The target is Cmr5, a CRISPR type III-B/RAMP module-associated protein from Bacillota.

Target sequence: MKQVCEKENNKTKTEYRALVRSLPSMIQTNGFAAVIAFLYAKRLKNTPHQKVYQTIFDWLKQQGILNSSDKEFIEAVTKQNRDGYKRMTWETMSLLDWLKRFAEGMIEVEPIKRQEAE

Starting minibinder sequence: MNKKNLSEEEKASMRFFLLGKIVDFIFFDDPSSSEEKRRELKKFINSGIFKSPEVRKKLEDFLDELKENNWSDEEMEERGREFIKKIRKEL

Computed backbone of the complex, before any changes:
Amino acid sequence: MKQVCEKENNKTKTEYRALVRSLPSMIQTNGFAAVIAFLYAKRLKNTPHQKVYQTIFDWLKQQGILNSSDKEFIEAVTKQNRDGYKRMTWETMSLLDWLKRFAEGMIEVEPIKRQEAE
Amino acid sequence: MNKKNLSEEEKASMRFFLLGKIVDFIFFDDPSSSEEKRRELKKFINSGIFKSPEVRKKLEDFLDELKENNWSDEEMEERGREFIKKIRKEL
């Protein structure tokens, strides 16, 4: 029972890790807004993309860079001025570095269980 | 990557991805040294992901307008935001 769940968790963790590892390079190559649009487009078909998309959105709101009342991440990105866009990019790169380190350690450490309040 | 026909969902995804690349182009790098990036964007626009010739022309015209005008960073941001807001509704 637990073995089957762990195998699926490892597969999901592997996909998440691969995504998080690729995103900084994608941002440098294609730009922050393009990467956010990429995650948005894939969020309906792929759970790791949805998780990262939402994590970045929530983080930028918590940092006060995006308005807490913003409902659509991609739309909120286009409302920023040049300084805000640069801050979003830098803060996101820092977050991704942390997520990458966390994902690498978490595969070796007990994963977070499903939250009770789904 | 294998040769393939893109589904309508994949085309829609690529249209949003392109829009994001245009946003980044507006905010981070617009000097004449970005001509290669502009050419890549035009190829992307014409790759078959847009059905509407009118939408494709609007996108290409905006990229040309960015090159042909000496807008300040502030003016470019304002014009770019308005363009993105408008064109997003037509995707």
């Amino acid at each position: 029972m637990k073995q089957v769940c762990e195998k699926e968790n490892n597969k999901t963790k592997t996909e998440y890790r691969a995504l998080v590892r690729s995103l900084p390079s994608m941002i440098q190559t294609n730009g922050f807004a393009a990467v956010i649009a990429f995650l948005y487009a894939k969020r309906l078909k792929n759970t790791p993309h949805q998780k990262v998309y939402q994590t970045i959105f929530d983080w930028l709101k918590q940092q006060g860079i995006l308005n807490s009342s913003d409902k659509e991440f991609i739309e909120a990105v286009t409302k920023q001025n040049r300084d805000g866009y640069k801050r979003m990019t830098w803060e996101t790169m820092s977050l991704l570095d942390w997520l990458k380190r966390f994902a690498e350690g978490m595969i070796e450490v007990e994963p977070i269980k499903r939250q009770e309040a789904e | 990557m294998n040769k393939k026909n893109l589904s309508e969902e994949e085309k829609a995804s690529m249209r949003f991805f392109l829009l994001g690349k245009i946003v980044d182009f507006i905010f981070f790098d617009d000097p004449s040294s970005s001509e290669e990036k502009r050419r890549e964007l035009k190829k992307f626009i014409n790759s078959g992901i847009f059905k509407s010739p009118e939408v494709r022309k609007k996108l290409e015209d905006f990229l040309d307008e960015l090159k042909e005008n000496n807008w300040s960073d502030e003016e470019m941001e304002e014009r770019g935001r308005e363009f993105i807001k408008k064109i997003r509704k037509e995707l």

Every structure and binding outcome here is a computed prediction, not a measurement.

## Mutant 1

The starting design, the first baseline, has no reliable bound pose. Is a mutant with the binder replacements Glu9→Tyr and Arg81→Asn likely to gain or lose affinity?

It is predicted to lose affinity. The mutant cannot be placed reliably either, so no contacts explain the loss.

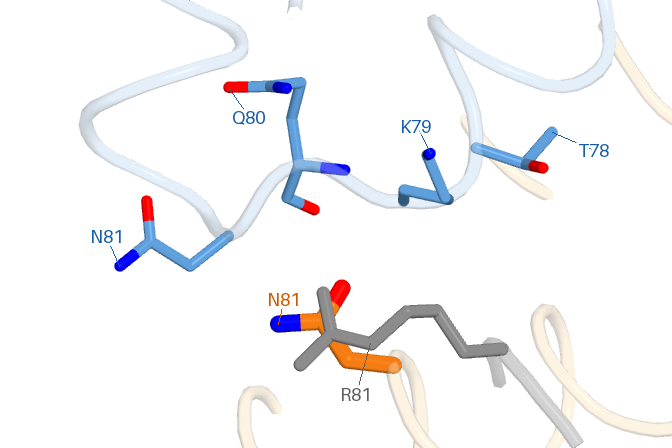
Binder Arg81→Asn, with the old side chain in gray, the new one in orange, and target Thr78, Lys79, Gln80 and Asn81 in blue. Each close-up shows one of several predicted models, with close polar atoms joined by dashes; some don't hold up in repeat predictions, and the text doesn't count them.

## Mutant 2

Binder Phe17 in helix 1 and Arg88 in helix 4 have no assignable partners. Would ordering Phe17→Lys with Arg88→Ile mean giving up binding strength?

Yes, predicted binding suffers. The pose stays uncertain, leaving the cause open.

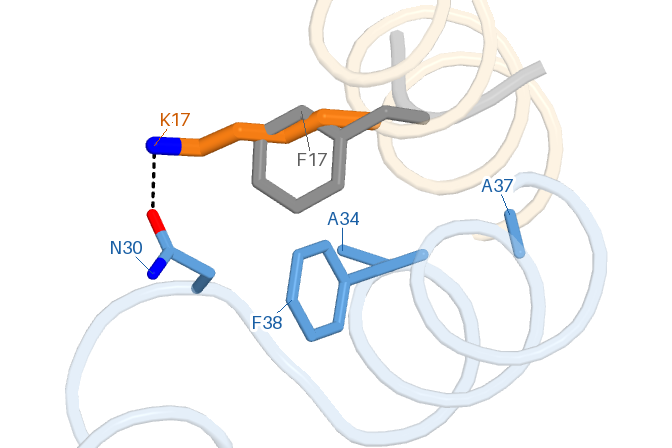
Binder Phe17→Lys beside target Asn30, Ala34, Ala37 and Phe38.

## Mutant 3

Can binder Lys21→Trp in helix 1 and Arg81→Asn in helix 4, both at positions with undefined contacts, be regarded as beneficial?

No, the pair is predicted to be detrimental, and no dependable pose emerges. Asn81 has appeared in two losing mutants, but never alone, so its share is unknown.

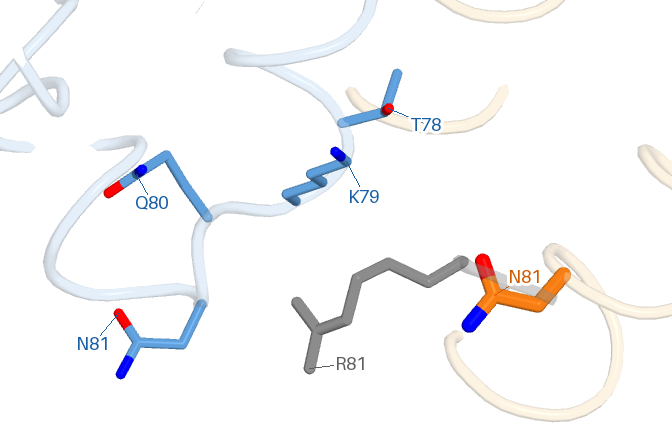
Binder Arg81→Asn near target Thr78, Lys79, Gln80 and Asn81.

## Mutant 4

The contacts of binder Asp24, in helix 1, are as uncertain as those of Arg81. Do Asp24→Tyr and Arg81→Tyr leave affinity intact?

No, computed affinity drops. The two aromatic rings bring no trustworthy pose to interpret.

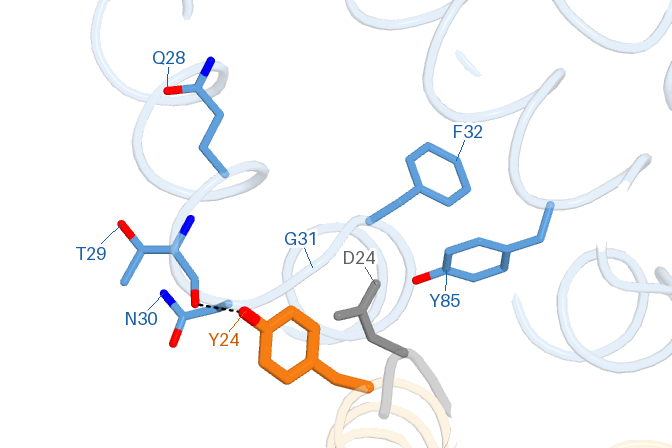
Binder Asp24→Tyr with target Asn30, Gly31, Phe32 and Tyr85.

## Mutant 5

Binder Phe16→Asn removes a ring from helix 1, and Arg88→Glu reverses a charge on helix 4, neither with known partners. Is affinity likely to rise or fall?

It is expected to fall. The binder's placement remains too doubtful to say why.

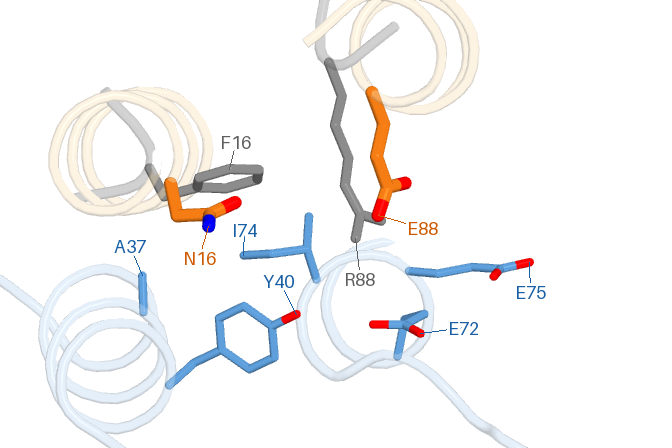
Binder Arg88→Glu and Phe16→Asn with target Ala37, Tyr40, Glu72 and Ile74.

## Mutant 6

Binder Phe16→Trp and Val23→Arg enlarge two helix 1 residues whose contacts are unresolved. Do they hurt binding?

Yes, modeled binding weakens. Again there is no reliable structure to supply a reason, and the starting design remains the baseline.

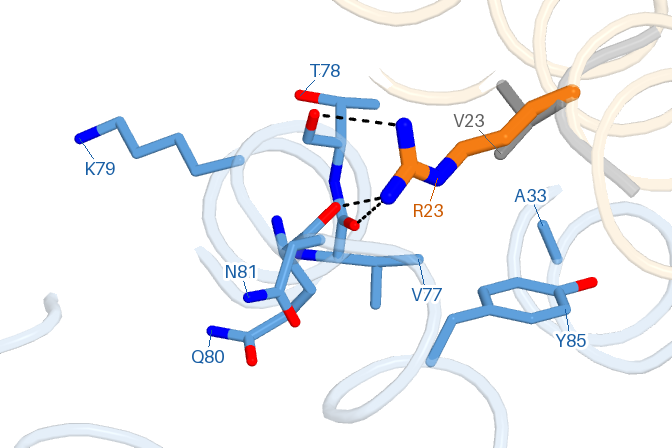
Binder Val23→Arg near target Ala33, Val77, Thr78 and Tyr85.

## Mutant 7

Binder Asp24 has no defined contacts in the baseline. Can Asp24→His alone be counted as helpful for engaging the target?

Yes, it is predicted to be highly beneficial, and this mutant becomes the baseline. In a now credible pose, His24 rests against target Gly31 and Tyr85 and hydrogen bonds to that tyrosine. A compact, largely neutral ring probably suits this site better than a carboxylate, which is costly to bury. Tyrosine here did not rescue mutant 4, though it is larger and came with a second replacement.

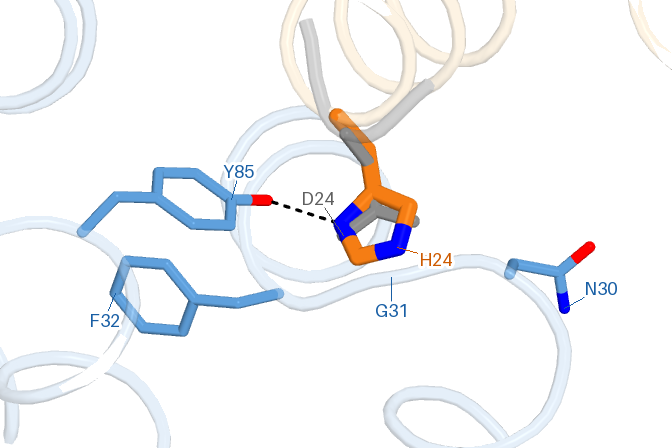
Binder Asp24→His with target Asn30, Gly31, Phe32 and Tyr85.

## Mutant 8

Binder Lys21, in helix 1, hydrogen bonds to target Asn30. Does Lys21→Tyr preserve affinity?

No, predicted affinity drops sharply. The pose becomes unreliable again. A rigid ring may fit poorly where a flexible, charged side chain reached the target, but no contacts are available to confirm this.

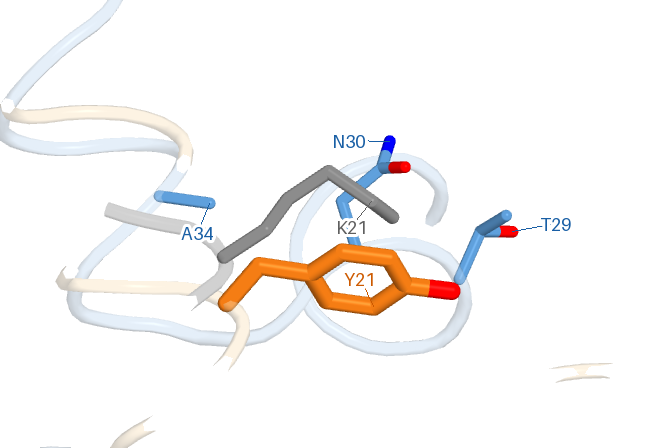
Binder Lys21→Tyr beside target Thr29, Asn30 and Ala34.

## Mutant 9

Binder Arg81 hydrogen bonds to the backbone of target Thr78 and Gln80 while lying against Thr78 and Lys79. Is Arg81→Met likely to gain or lose affinity?

A large loss is predicted. Met81 keeps only the packing with target Thr78, and binder Val23 and Phe27 lose touch with that residue. Methionine's side chain cannot donate hydrogen bonds, which suggests that arginine's bonds help anchor helix 4.

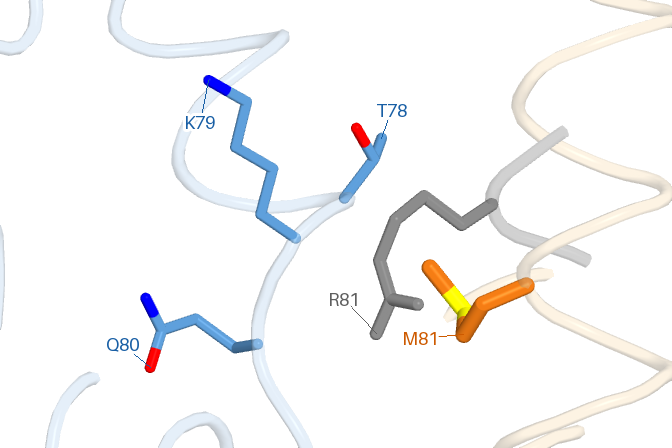
Binder Arg81→Met with target Thr78, Lys79 and Gln80.

## Mutant 10

Binder Arg88 forms a salt bridge with target Glu72 and leans on Ile74. Before Arg88→Phe goes on an order sheet, does it hurt binding?

Yes, computed binding suffers badly. Phe88 meets target Tyr40 and Ile74, but the salt bridge is gone, and binder Phe27 shifts from target Thr78 to Asn81 and Arg82. Extra hydrophobic contact apparently cannot repay the lost charge pair.

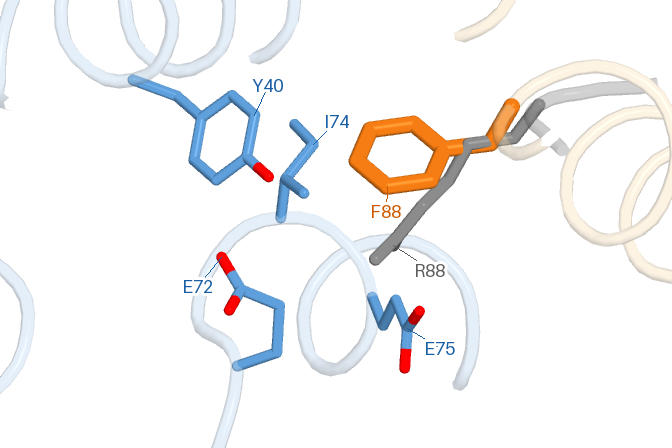
Binder Arg88→Phe among target Tyr40, Glu72, Ile74 and Glu75.

## Mutant 11

Binder Phe27, late in helix 1, sits against target Thr78 and Tyr85. Can Phe27→Asn be regarded as beneficial?

No, it is predicted to be inconsequential, and the baseline stands. Asn27 touches target Arg82 and Tyr85. Elsewhere, binder His24 gains a hydrogen bond to the backbone of target Phe32, while binder Phe28 and Arg81 each lose a hydrogen bond. Such trades may offset one another, making the ring dispensable.

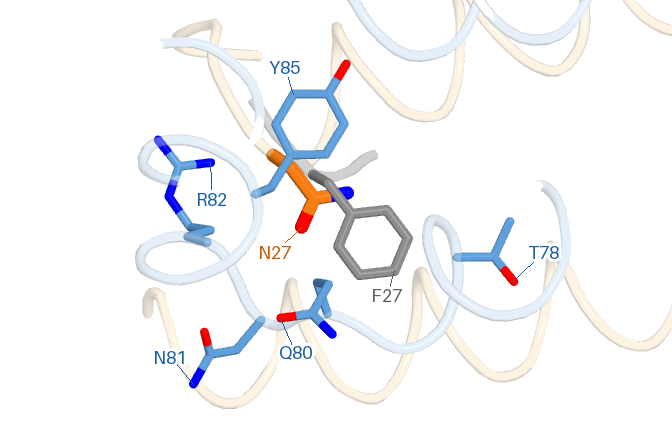
Binder Phe27→Asn with target Thr78, Arg82 and Tyr85.

## Mutant 12

Binder Val23 contacts target Ala33 and Thr78. Binder Glu77, in helix 4, touches target Asn81 and Arg82 and hydrogen bonds to the latter's backbone. Do Val23→Ile and Glu77→Val leave affinity unchanged?

No, predicted affinity actually increases, and both replacements enter the baseline. Ile23 keeps the same partners, Val77 rests on target Arg82, and binder Arg81 adds a hydrogen bond to the backbone of target Lys79. Fuller packing or a better seated helix 4 could be responsible, but neither replacement is tested alone.

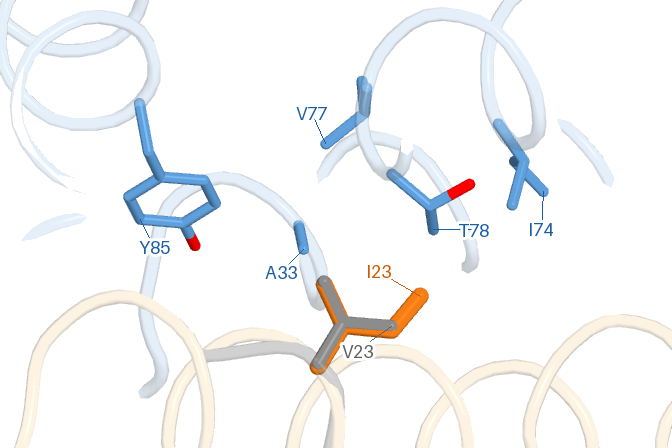
Binder Val23→Ile near target Ala33, Ile74, Thr78 and Tyr85.

## Mutant 13

Binder Phe27 contacts target Thr78 and Tyr85, and binder Ile84 in helix 4 also presses on Thr78. Are Phe27→Tyr and Ile84→Ser likely to raise or lower affinity?

They are expected to lower it. Tyr27 hydrogen bonds to the backbone of target Gln80 and meets Asn81 and Tyr85, while Ser84 only grazes Thr78. Binder Arg88 switches its salt bridge from target Glu72 to Glu75. Thinner packing around Thr78 is a plausible cause, and both replacements contribute to that thinning.

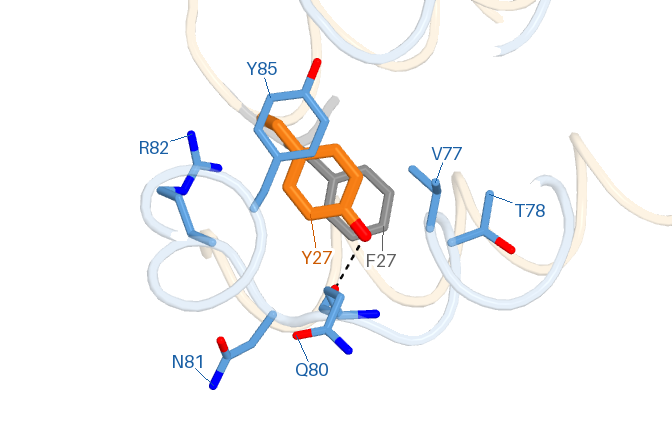
Binder Phe27→Tyr with target Thr78, Gln80, Asn81 and Tyr85.

## Mutant 14

In helix 1, binder Ser13 just brushes target Ala41, and binder Lys21 bonds to target Asn30. Would Ser13→Tyr with Lys21→Asn harm binding?

Yes, modeled binding suffers greatly. Tyr13 lies against target Ala41 and Lys42, and Asn21 retains the hydrogen bond, although the backbone of binder Asp29 loses its bond to target Arg82. These contacts do not explain so large a loss. As in mutant 8, removing Lys21 may matter.

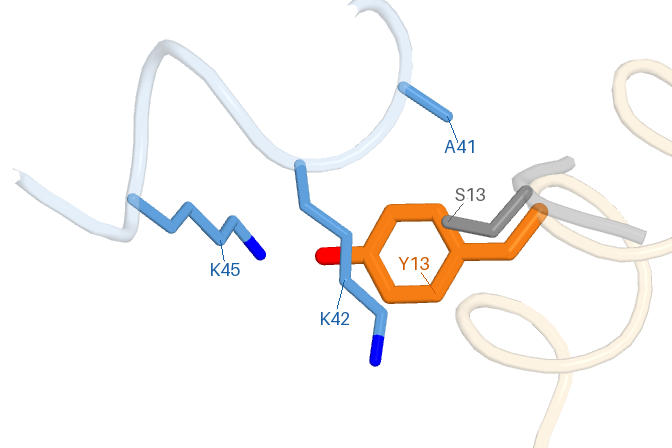
Binder Ser13→Tyr beside target Ala41, Lys42 and Lys45.

## Mutant 15

Binder Asp30, in a loop, scarcely reaches target Arg82, while binder Val77 rests against it. Can Asp30→Met with Val77→Glu be considered an advantage?

No, the pair is predicted to be detrimental. Met30 finds no lasting contact, and Glu77 again touches target Asn81 and bonds to the backbone of Arg82. The result fits a preference for valine at position 77, but losing the negative charge of Asp30 near an arginine could also count.

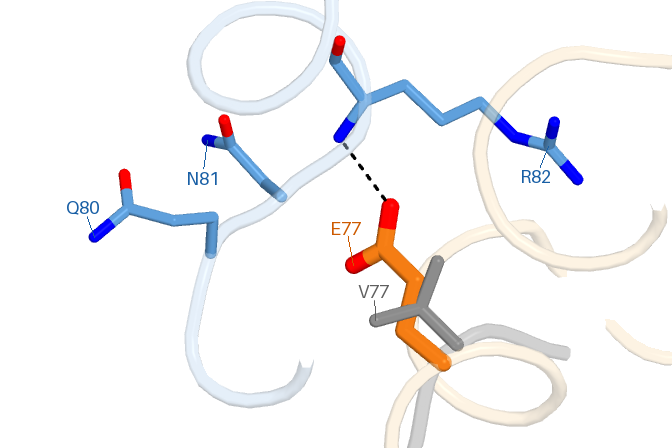
Binder Val77→Glu with target Gln80, Asn81 and Arg82.

## Mutant 16

Binder Phe16 touches target Tyr40. Binder Phe28, ending helix 1, covers target Tyr85 and Lys86 and bonds through its backbone to Arg82. Do Phe16→Leu and Phe28→Gly leave affinity intact?

Yes, computed affinity roughly holds, and the baseline is unchanged. Leu16 reaches target Ala37, Tyr40 and Ile74, whereas Gly28 only skims Arg82 and Tyr85. A gain at one site may cancel a loss at the other, or both effects may be small.

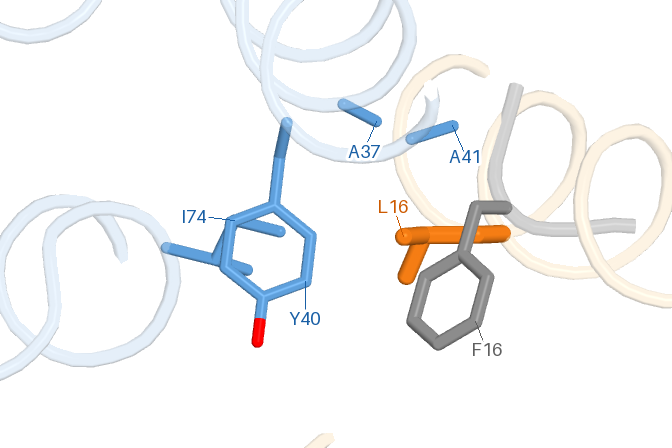
Binder Phe16→Leu among target Ala37, Tyr40, Ala41 and Ile74.

## Mutant 17

Binder Ser13 makes only glancing contact with target Ala41, and binder Phe16 leans on target Tyr40. Is a mutant with Ser13→Glu and Phe16→Ile likely to gain or lose affinity?

It is predicted to gain affinity, and both replacements are kept. Glu13 touches target Ala41 and forms a salt bridge with Lys42, while Ile16 nestles against Ala37, Tyr40 and Ala41. Binder Glu9 also gains packing with target Lys45. Complementary charge and a branched side chain that fits over small alanines probably help, though their shares cannot be separated.

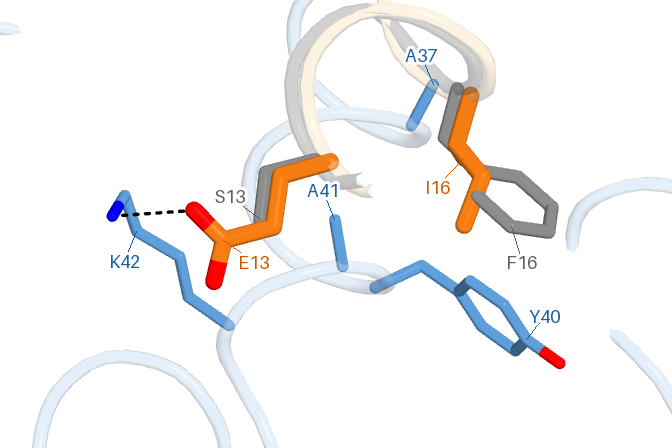
Binder Phe16→Ile and Ser13→Glu with target Ala37, Tyr40, Ala41 and Lys42.

## What the predictions favor

Mutant 17 ranks best overall, with predicted binding far better than the starting design's. It carries Ser13→Glu, Phe16→Ile, Val23→Ile, Asp24→His and Glu77→Val, and its interface is modeled with confidence.

Final sequence: MNKKNLSEEEKAEMRIFLLGKIIHFIFFDDPSSSEEKRRELKKFINSGIFKSPEVRKKLEDFLDELKENNWSDEEMVERGREFIKKIRKEL

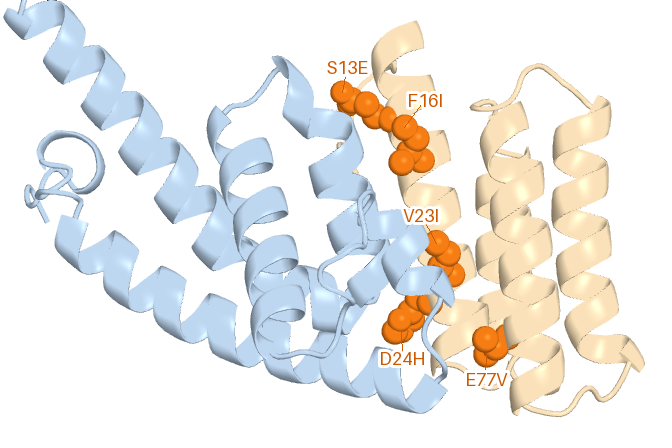
The final complex, with the target in pale blue, the binder in pale orange and side chains that differ from the start as orange spheres.

Binder helices 1 and 4 carry the interface. On helix 1, the predictions favor histidine at 24 against target Gly31 and Tyr85, the only gain traced to a single replacement, and lysine at 21 beside target Asn30. With less certainty, since they arrived in pairs, they favor isoleucine at 16 and 23 over the target's alanines and glutamate at 13 opposite target Lys42. Binder Glu9 likewise pairs with target Lys45, and binder Phe17 covers target Ala34 and Phe38.

On helix 4, they favor arginine at 81 for bonding to the target's backbone and at 88 for pairing with target Glu72. Hydrophobic Val77 and Ile84 also appear useful, again on paired evidence. The binder's Phe27 seems more forgiving, since it accepts asparagine.

The clearest things to avoid in the binder are aspartate at 24, tyrosine at 21, and hydrophobic replacements for Arg81 or Arg88 that keep some packing but give up the polar bonds.